# Varying a minibinder against an HxlR family transcriptional regulator

The target is a transcriptional regulator of the HxlR family: MPVQSSDDLEHIRSVLDELTGKWSLLVLNALCDGPARFNALKRINKGVSQKALTQCLRRLEASGLITRTVVSTSPVAVVYAVSDLGASLEPHLKGLLQWSLDHRQQVAEARETFMNGGAARQFADAENHPPGSDGRSGPSGS

The starting minibinder is: SKEEEQKEKFLIVYRYARRIIWILIKYKEKGADPELIKEADEAENSIFSFLMNNPPGKKEATDELLEAFDKLVEKAKEKYEYFKSKLN

Modelled complex:
């Protein structure tokens, strides 16, 4: 569907901001496979820090994409699960993840070509744009 | 291979553990007996702790470890079926 107003674009951006954190889609994907405790999510998403996972879960919960349930208070036991809203994202999320796996090599090759051509690209950009910044760094990867 | 067997059994146990977590959520929603919630919580914690201590590919997979995984598969299935039967 075409986006028809600046308000539509702002609403779309607002939703997408909740989904585009480094770990957000991977954590959501893990919860689409079933509910989990914090330590399980940290294990599934190798390399995530405790701070980053905490912030990610708070953002996903605040967006209504996951639920947090305190199942016991003595001792404290907390579990996370995908909400109905978050579950509605699952086919779109799985599609994006599958696309990423299927095209991993093509994307890696494009990135390598760009990084190897950095100086040549910088000269080409200067030819088409006024000088104004040192743009020698390539895009961040994750 | 033994490492592939460990990974397969790990995934089976992992899925049962997550099913028990789903049951915990349902118990909470229905106001189940706190002792039943505690039992399910402890069972899932025990199962998952074993998984966290024995990840595939970190240690050599021995016959003793594979046997322990076989027992855990059976325990996880038994616990899941028990707690599932109490959802009423």
């Amino acid at each position: 569907m075409p986006v028809q107003s600046s308000d539509d674009l702002e609403h779309i951006r607002s939703v997408l901001d909740e989904l585009t954190g480094k770990w957000s889609l991977l954590v959501l994907n893990a919860l689409c496979d079933g509910p989990a405790r914090f330590n399980a999510l940290k294990r599934i998403n190798k390399g995530v820090s405790q701070k980053a996972l905490t912030q990610c879960l708070r953002r996903l919960e605040a967006s209504g994409l996951i639920t947090r349930t305190v199942v016991s208070t003595s001792p404290v036991a907390v579990v996370y699960a995908v909400s109905d809203l978050g579950a509605s994202l699952e086919p779109h999320l799985k599609g994006l993840l599958q696309w990423s796996l299927d095209h991993r090599q093509q994307v890696a090759e494009a990135r390598e070509t760009f990084m190897n051509g950095g100086a040549a690209r910088q000269f080409a950009d200067a030819e088409n744009h006024p000088p104004g910044s040192d743009g020698r760094s390539g895009p961040s990867g994750s | 291979s033994k490492e592939e067997e460990q990974k397969e059994k790990f995934l089976i146990v992992y899925r049962y553990a997550r099913r028990i977590i789903w049951i915990l959520i349902k118990y909470k929603e229905k106001g189940a007996d706190p002792e039943l919630i505690k039992e399910a919580d402890e069972a899932e914690n025990s199962i998952f702790s074993f998984l966290m201590n024995n990840p595939p590919g970190k240690k050599e997979a021995t016959d003793e470890l594979l046997e322990a995984f076989d027992k855990l598969v059976e325990k996880a299935k038994e616990k899941y079926e028990y707690f599932k039967s109490k959802l009423n």

Every structure and binding outcome here is computed rather than measured.

## Trial 1

The combination p.Ile21Asp + p.Trp22Arg + p.Asn45Asp is predicted to bind far more weakly than the starting design, our first incumbent. On the binder's first helix, Ile21 lies against the target's Pro35, Ala36 and Val79, with Trp22 also covering Pro35. Asn45, on the second helix, only grazes target Arg37. The variant has no reliable pose. Charging a nonpolar patch is a plausible cause, but the changes cannot be judged separately.

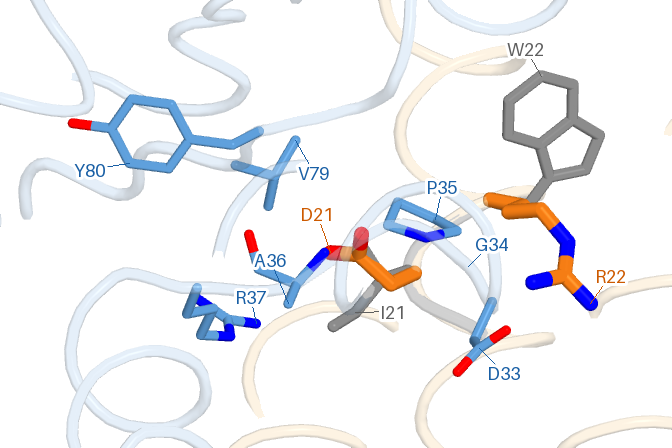
Binder changes p.Ile21Asp + p.Trp22Arg are overlaid on the earlier pose near target Pro35, Ala36 and Val79, with old side chains gray, new ones orange and target residues blue. The close-ups each come from a single predicted structure, whose polar contacts are dashed; the description keeps to bonds found in a majority of the models.

## Trial 2

With p.Tyr14Ala + p.Ile25Phe + p.Ile37Thr, the modelled interaction gets much weaker. Binder Ile25 rests on target Pro35 and Val79, where a rigid phenyl ring may not fit. Binder Tyr14 and Ile37, both shortened here, have only brushed target Ile44 and Val71, respectively. No dependable placement emerges to tell these effects apart.

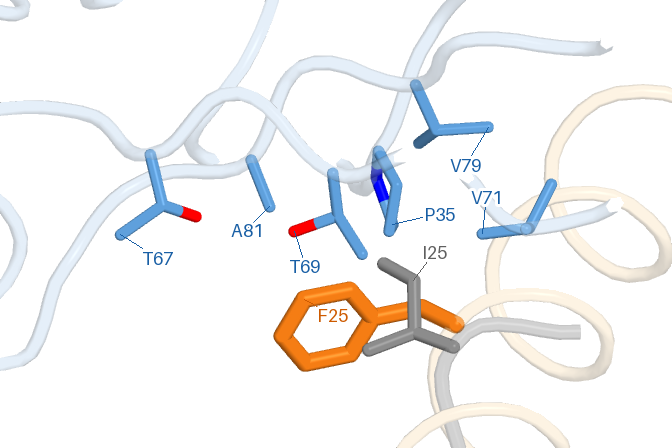
Binder change p.Ile25Phe is shown beside target Pro35 and Val79.

## Trial 3

The pair p.Leu24Ile + p.Lys28Tyr scores far below the incumbent, and its position on the target is uncertain. In the incumbent's first helix, Leu24 skims target Arg37 and Val71, while Lys28 leans on Thr69 and Val71. A flexible lysine may suit this arrangement better than a bulky ring, though either change could be responsible.

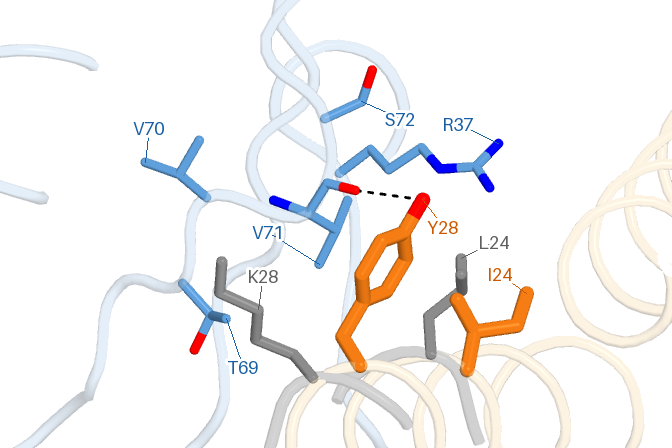
Binder changes p.Leu24Ile + p.Lys28Tyr appear with target Arg37, Thr69 and Val71.

## Trial 4

Together, p.Leu24Val + p.Lys28Glu + p.Glu44Asp are predicted to diminish binding sharply. Binder Glu44, on the second helix, forms a salt bridge with target Arg37, and aspartate keeps the charge with less reach. The variant also shrinks residue 24 and reverses the charge beside target Thr69 and Val71. Without a trustworthy pose, the cause stays open.

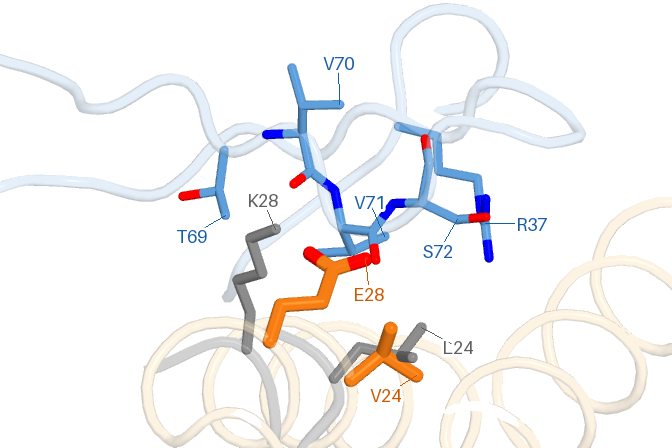
Binder changes p.Leu24Val + p.Lys28Glu are superimposed on the earlier pose near target Arg37, Thr69 and Val71.

## Trial 5

On its own, p.Leu24Ile is predicted to weaken binding, though less severely than in trial 3. The complex again lacks a clear arrangement, which Leu24's faint contacts with target Arg37 and Val71 do not explain. Isoleucine branches closer to the backbone and generally favors helices less, which might matter here.

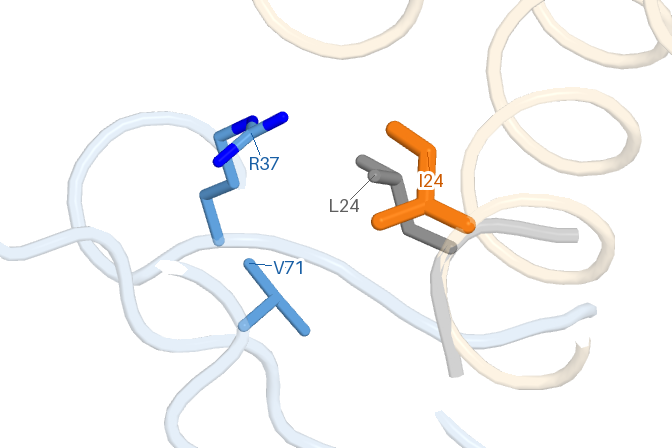
Binder change p.Leu24Ile is drawn with target Arg37 and Val71.

## Trial 6

The set p.Lys28Arg + p.Asp41Ala + p.Asn45Asp scores well below the incumbent, with no convincing pose. Asp41, on the binder's second helix, holds target Arg37 through a salt bridge and a backbone hydrogen bond. Alanine cannot make that salt bridge, and the new acid at 45 may not compensate. The larger side chain at 28 could also contribute.

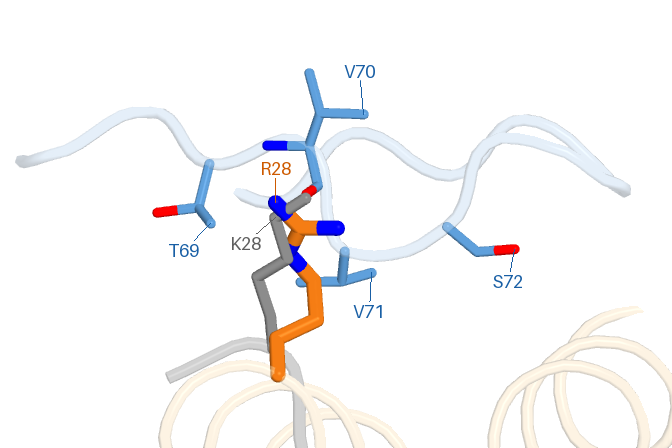
Binder change p.Lys28Arg is shown near target Thr69 and Val71.

## Trial 7

After p.Arg18Glu + p.Leu24Arg, the modelled interaction gets far weaker and its geometry becomes doubtful. Arg18, on the binder's first helix, hydrogen-bonds to the backbone of target Ala30, Gly34 and Pro35. Glutamate cannot donate such bonds to carbonyl oxygens. Meanwhile, an arginine at 24 would bring positive charge toward target Arg37, so both changes are suspect.

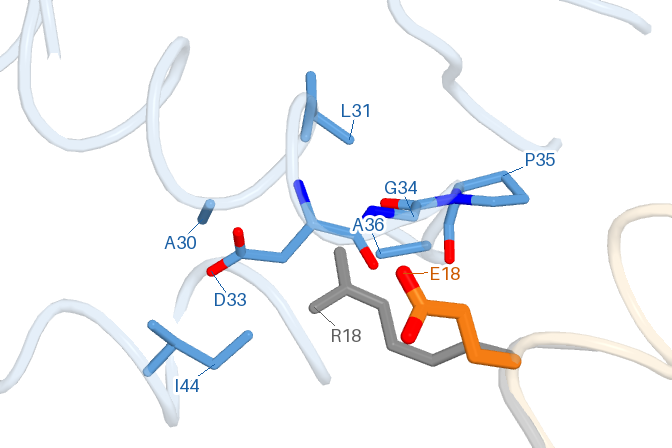
Binder change p.Arg18Glu is laid over the earlier pose beside target Ala30, Gly34 and Pro35.

## Trial 8

The variant p.Tyr14Ser + p.Glu44Asp is predicted to bind much more weakly and finds no definite placement. As in trial 4, the acid reaching for target Arg37 is shortened. As in trial 2, the binder loses the ring that brushes target Ile44. Both are reasonable suspects, but neither is tested alone.

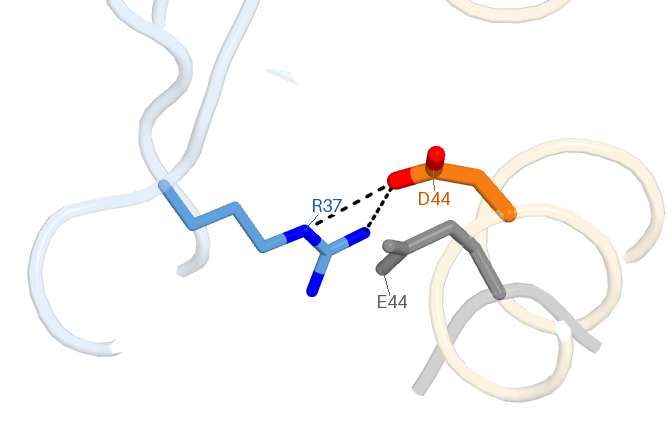
Binder change p.Glu44Asp appears next to target Arg37.

## Trial 9

The combination p.Ile21Asp + p.Leu24Ile + p.Asn45Asp is predicted to bind more tightly and becomes the incumbent. The binder shifts on the target. Residue 21 trades its nonpolar contacts with target Pro35, Ala36 and Val79 for a salt bridge to Arg37, a hydrogen bond to that residue's backbone and contact with Ala40. Binder Ile24 settles against Arg37, and Asp45 pairs with target Arg43.

Elsewhere, binder Tyr14 gains a hydrogen bond to target Asp33, Arg18 meets Ile44, and Ile25 moves from Pro35 to Arg37. Matching acids to the target's arginines probably supports this pose. Since p.Leu24Ile alone scores below the start, the gain appears to need at least one of the aspartates.

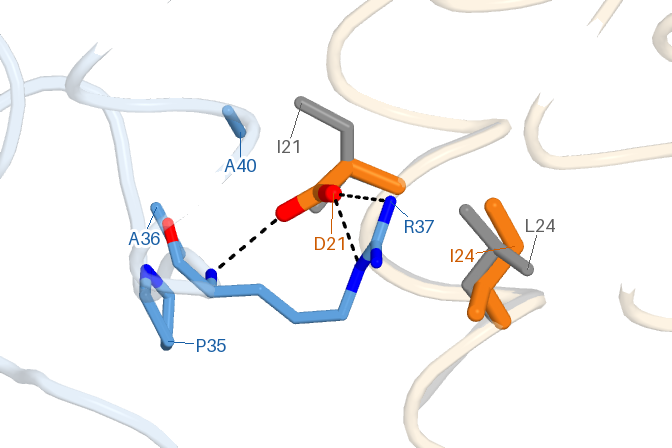
Binder changes p.Ile21Asp + p.Leu24Ile are shown near target Arg37 and Ala40, with the old binder overlaid on the new pose.

## Trial 10

The pair p.Tyr14Glu + p.Phe48Tyr is predicted to weaken binding greatly, leaving no credible pose. Binder Tyr14 now touches target Ile44 and hydrogen-bonds to Asp33, which would tend to repel a glutamate. Phe48, on the second helix, lies across target Arg43 and Ile44, where an added hydroxyl may also fit poorly.

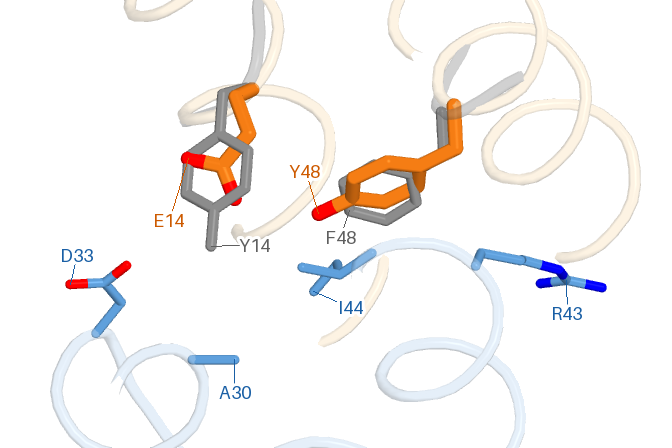
Binder changes p.Tyr14Glu + p.Phe48Tyr are placed on the earlier pose with target Asp33, Arg43 and Ile44.

## Trial 11

The single change p.Trp22Arg scores far below the incumbent, and the binder's placement becomes unreliable. Trp22 has no persistent target contact in this pose, so the contacts do not explain the drop. The result does suggest that this change contributes to the outcome of trial 1, whose two aspartates are both in the incumbent.

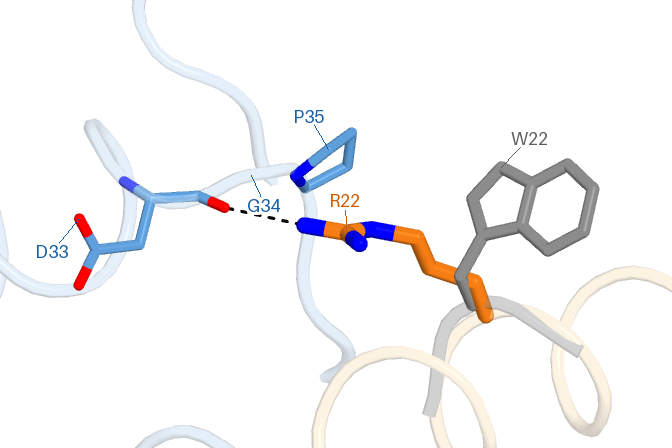
Binder change p.Trp22Arg is drawn near target Asp33, Gly34 and Pro35.

## Trial 12

By itself, p.Met52His is predicted to boost binding substantially, giving a new incumbent. On the binder's second helix, Met52 touches target Ile44, whereas histidine lies against Lys46 in the adjoining loop. A compact polar ring may suit that spot better than a greasy chain. The gain comes even though binder Glu29 leaves target Val71 and Asn53 loses its hydrogen bond to Lys46, so the contacts explain its size only partly.

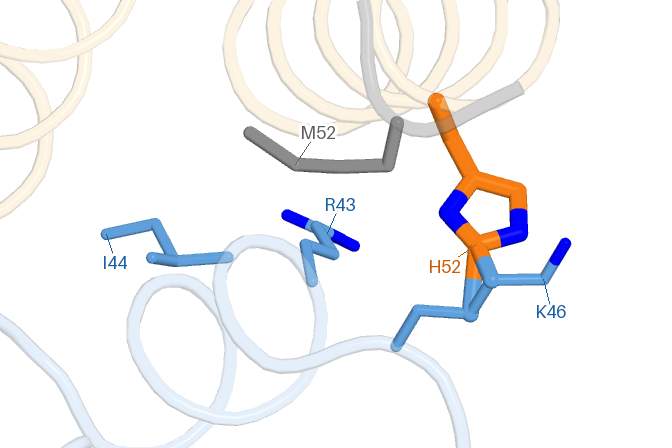
Binder change p.Met52His appears with target Arg43, Ile44 and Lys46.

## Trial 13

With p.Arg18Leu + p.Asp45Val, the modelled interaction gets much weaker and no pose can be trusted. Binder Arg18 now forms a salt bridge with target Asp33 while bonding to the backbone of Ala30 and Gly34. Binder Asp45 pairs with target Arg43. Nonpolar side chains can supply none of these bonds, a likely reason for the drop.

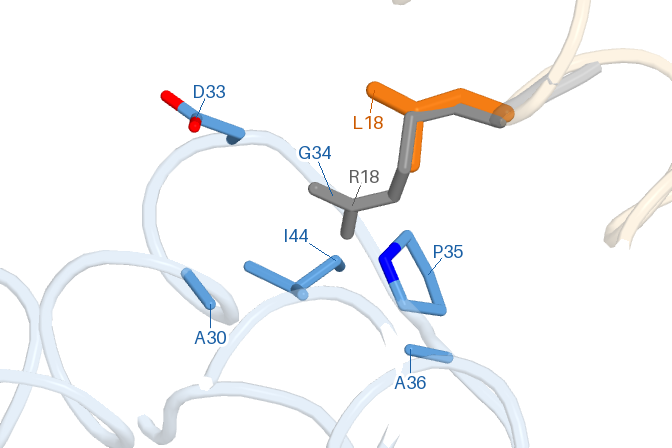
Binder change p.Arg18Leu is overlaid on the earlier pose near target Ala30, Asp33 and Gly34.

## Trial 14

The variant p.Asp21Glu + p.His52Tyr is predicted to bind far more weakly, with its placement unresolved. Binder Asp21 engages both the backbone and the charged tip of target Arg37, a geometry that an extra methylene could spoil. Tyrosine is also larger than the histidine beside target Lys46. Either increase in size could be the problem.

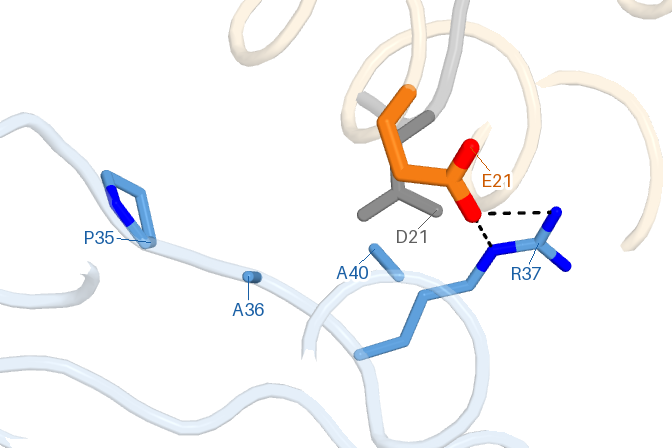
Binder change p.Asp21Glu is shown beside target Arg37 and Ala40.

## Trial 15

Together, p.Lys28Tyr + p.Leu72Met are predicted to strengthen binding, and both pass into the incumbent. Binder Lys28 touches target Pro75 and Ala77 and makes a backbone hydrogen bond with Ser72, but sits close to the like charge of Arg37. Tyrosine removes that charge and rests against Ser72, Pro75 and Ala77. Binder Trp22 regains target Pro35, now bonding to its backbone too, and Glu29 returns to Val71.

Binder residue 72, on the third helix, has no lasting target contact in either form. Tyr28 is therefore the likelier contributor, although it is not isolated. The contrast with trial 3 suggests that its value depends on the pose and surrounding changes.

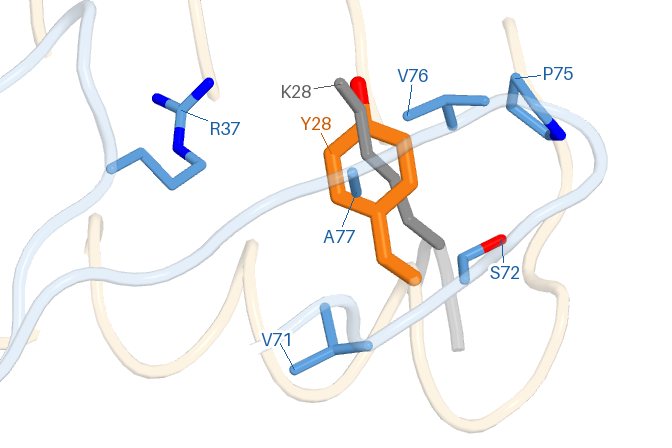
Binder change p.Lys28Tyr is drawn with target Arg37, Ser72, Pro75 and Ala77.

## Trial 16

The set p.Tyr14Asp + p.Arg18Pro + p.Phe48Trp scores far below the incumbent and yields no reliable arrangement. Aspartate would face target Asp33 with the same charge. Proline removes Arg18's hydrogen bonds and salt bridge and may kink the binder's first helix, while tryptophan could crowd target Arg43 and Ile44.

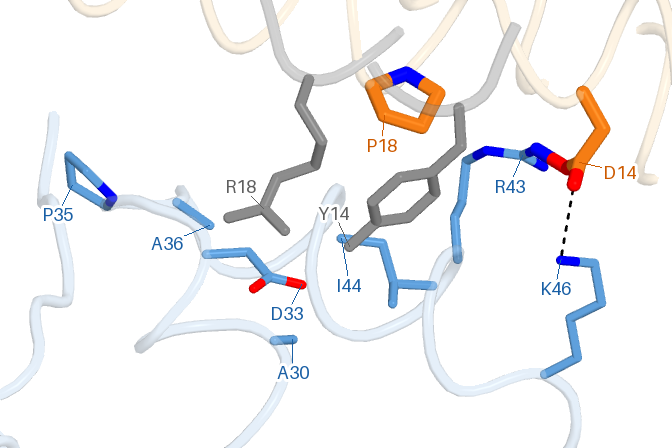
Binder changes p.Tyr14Asp + p.Arg18Pro appear near target Ala30, Asp33 and Ile44.

## Trial 17

The combination p.Tyr14Leu + p.Arg18Tyr + p.Phe48Ala is predicted to diminish binding markedly, although the binder still docks. Binder Tyr18 keeps the hydrogen bonds to the backbone of target Ala30 and Gly34 and touches Ala36, Ala40 and Ile44, but loses the salt bridge to Asp33. Binder Leu14 meets Arg43 and Ile44 yet cannot hydrogen-bond to Asp33, and Ala48 no longer reaches Ile44. The added nonpolar contacts apparently do not make up for these losses.

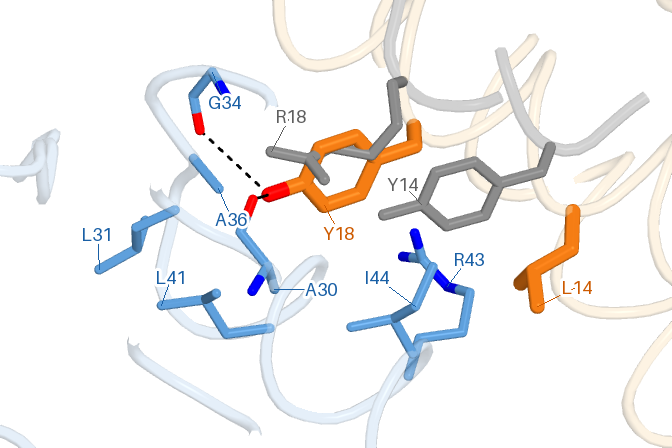
Binder changes p.Tyr14Leu + p.Arg18Tyr are shown with target Ala30, Gly34, Arg43 and Ile44.

## What the predictions favor

The best design is the incumbent from trial 15, carrying p.Ile21Asp + p.Leu24Ile + p.Lys28Tyr + p.Asn45Asp + p.Met52His + p.Leu72Met. It is predicted to bind far more tightly than the start, and its interface is modelled with confidence.

Its sequence is: SKEEEQKEKFLIVYRYARRIDWIIIKYYEKGADPELIKEADEAEDSIFSFLHNNPPGKKEATDELLEAFDKMVEKAKEKYEYFKSKLN

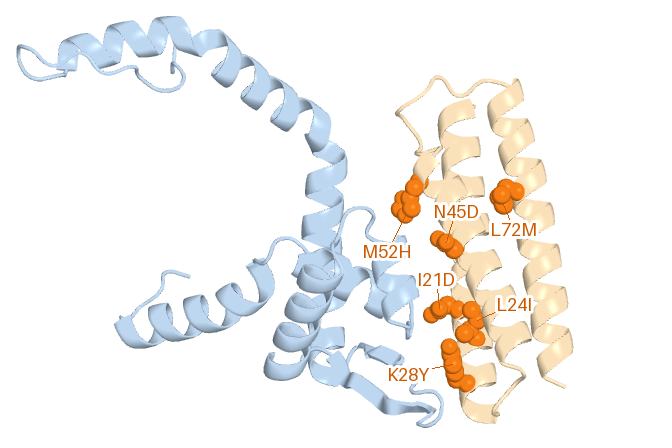
The final complex shows the target in pale blue and the binder in pale orange, with side chains that differ from the start as orange spheres.

The predictions favor acids around the target's Arg37 and Arg43. Binder Asp21 pairs with Arg37, Asp45 with Arg43, and Asp41 and Glu44 with both. Near target Asp33 they favor hydrogen-bond donors: Tyr14, and a positively charged Arg18 that also reaches the backbone of Ala30 and Gly34.

Rings and aliphatic side chains complete the modelled fit. Binder Trp22 covers target Gly34 and Pro35, Ile24 and Ile25 flank Arg37, Tyr28 meets Ser72, Pro75 and Ala77, and Phe48 lies over Arg43 and Ile44. His52 sits against Lys46 and, in the final model, hydrogen-bonds to the backbone of Arg43.

The predictions argue against arginine at binder position 22. More tentatively, because these changes come in groups, they disfavor replacing Tyr14, Arg18 or Phe48, placing acids near target Asp33 or positive charge near Arg37, and removing or resizing the acids that meet the target's arginines.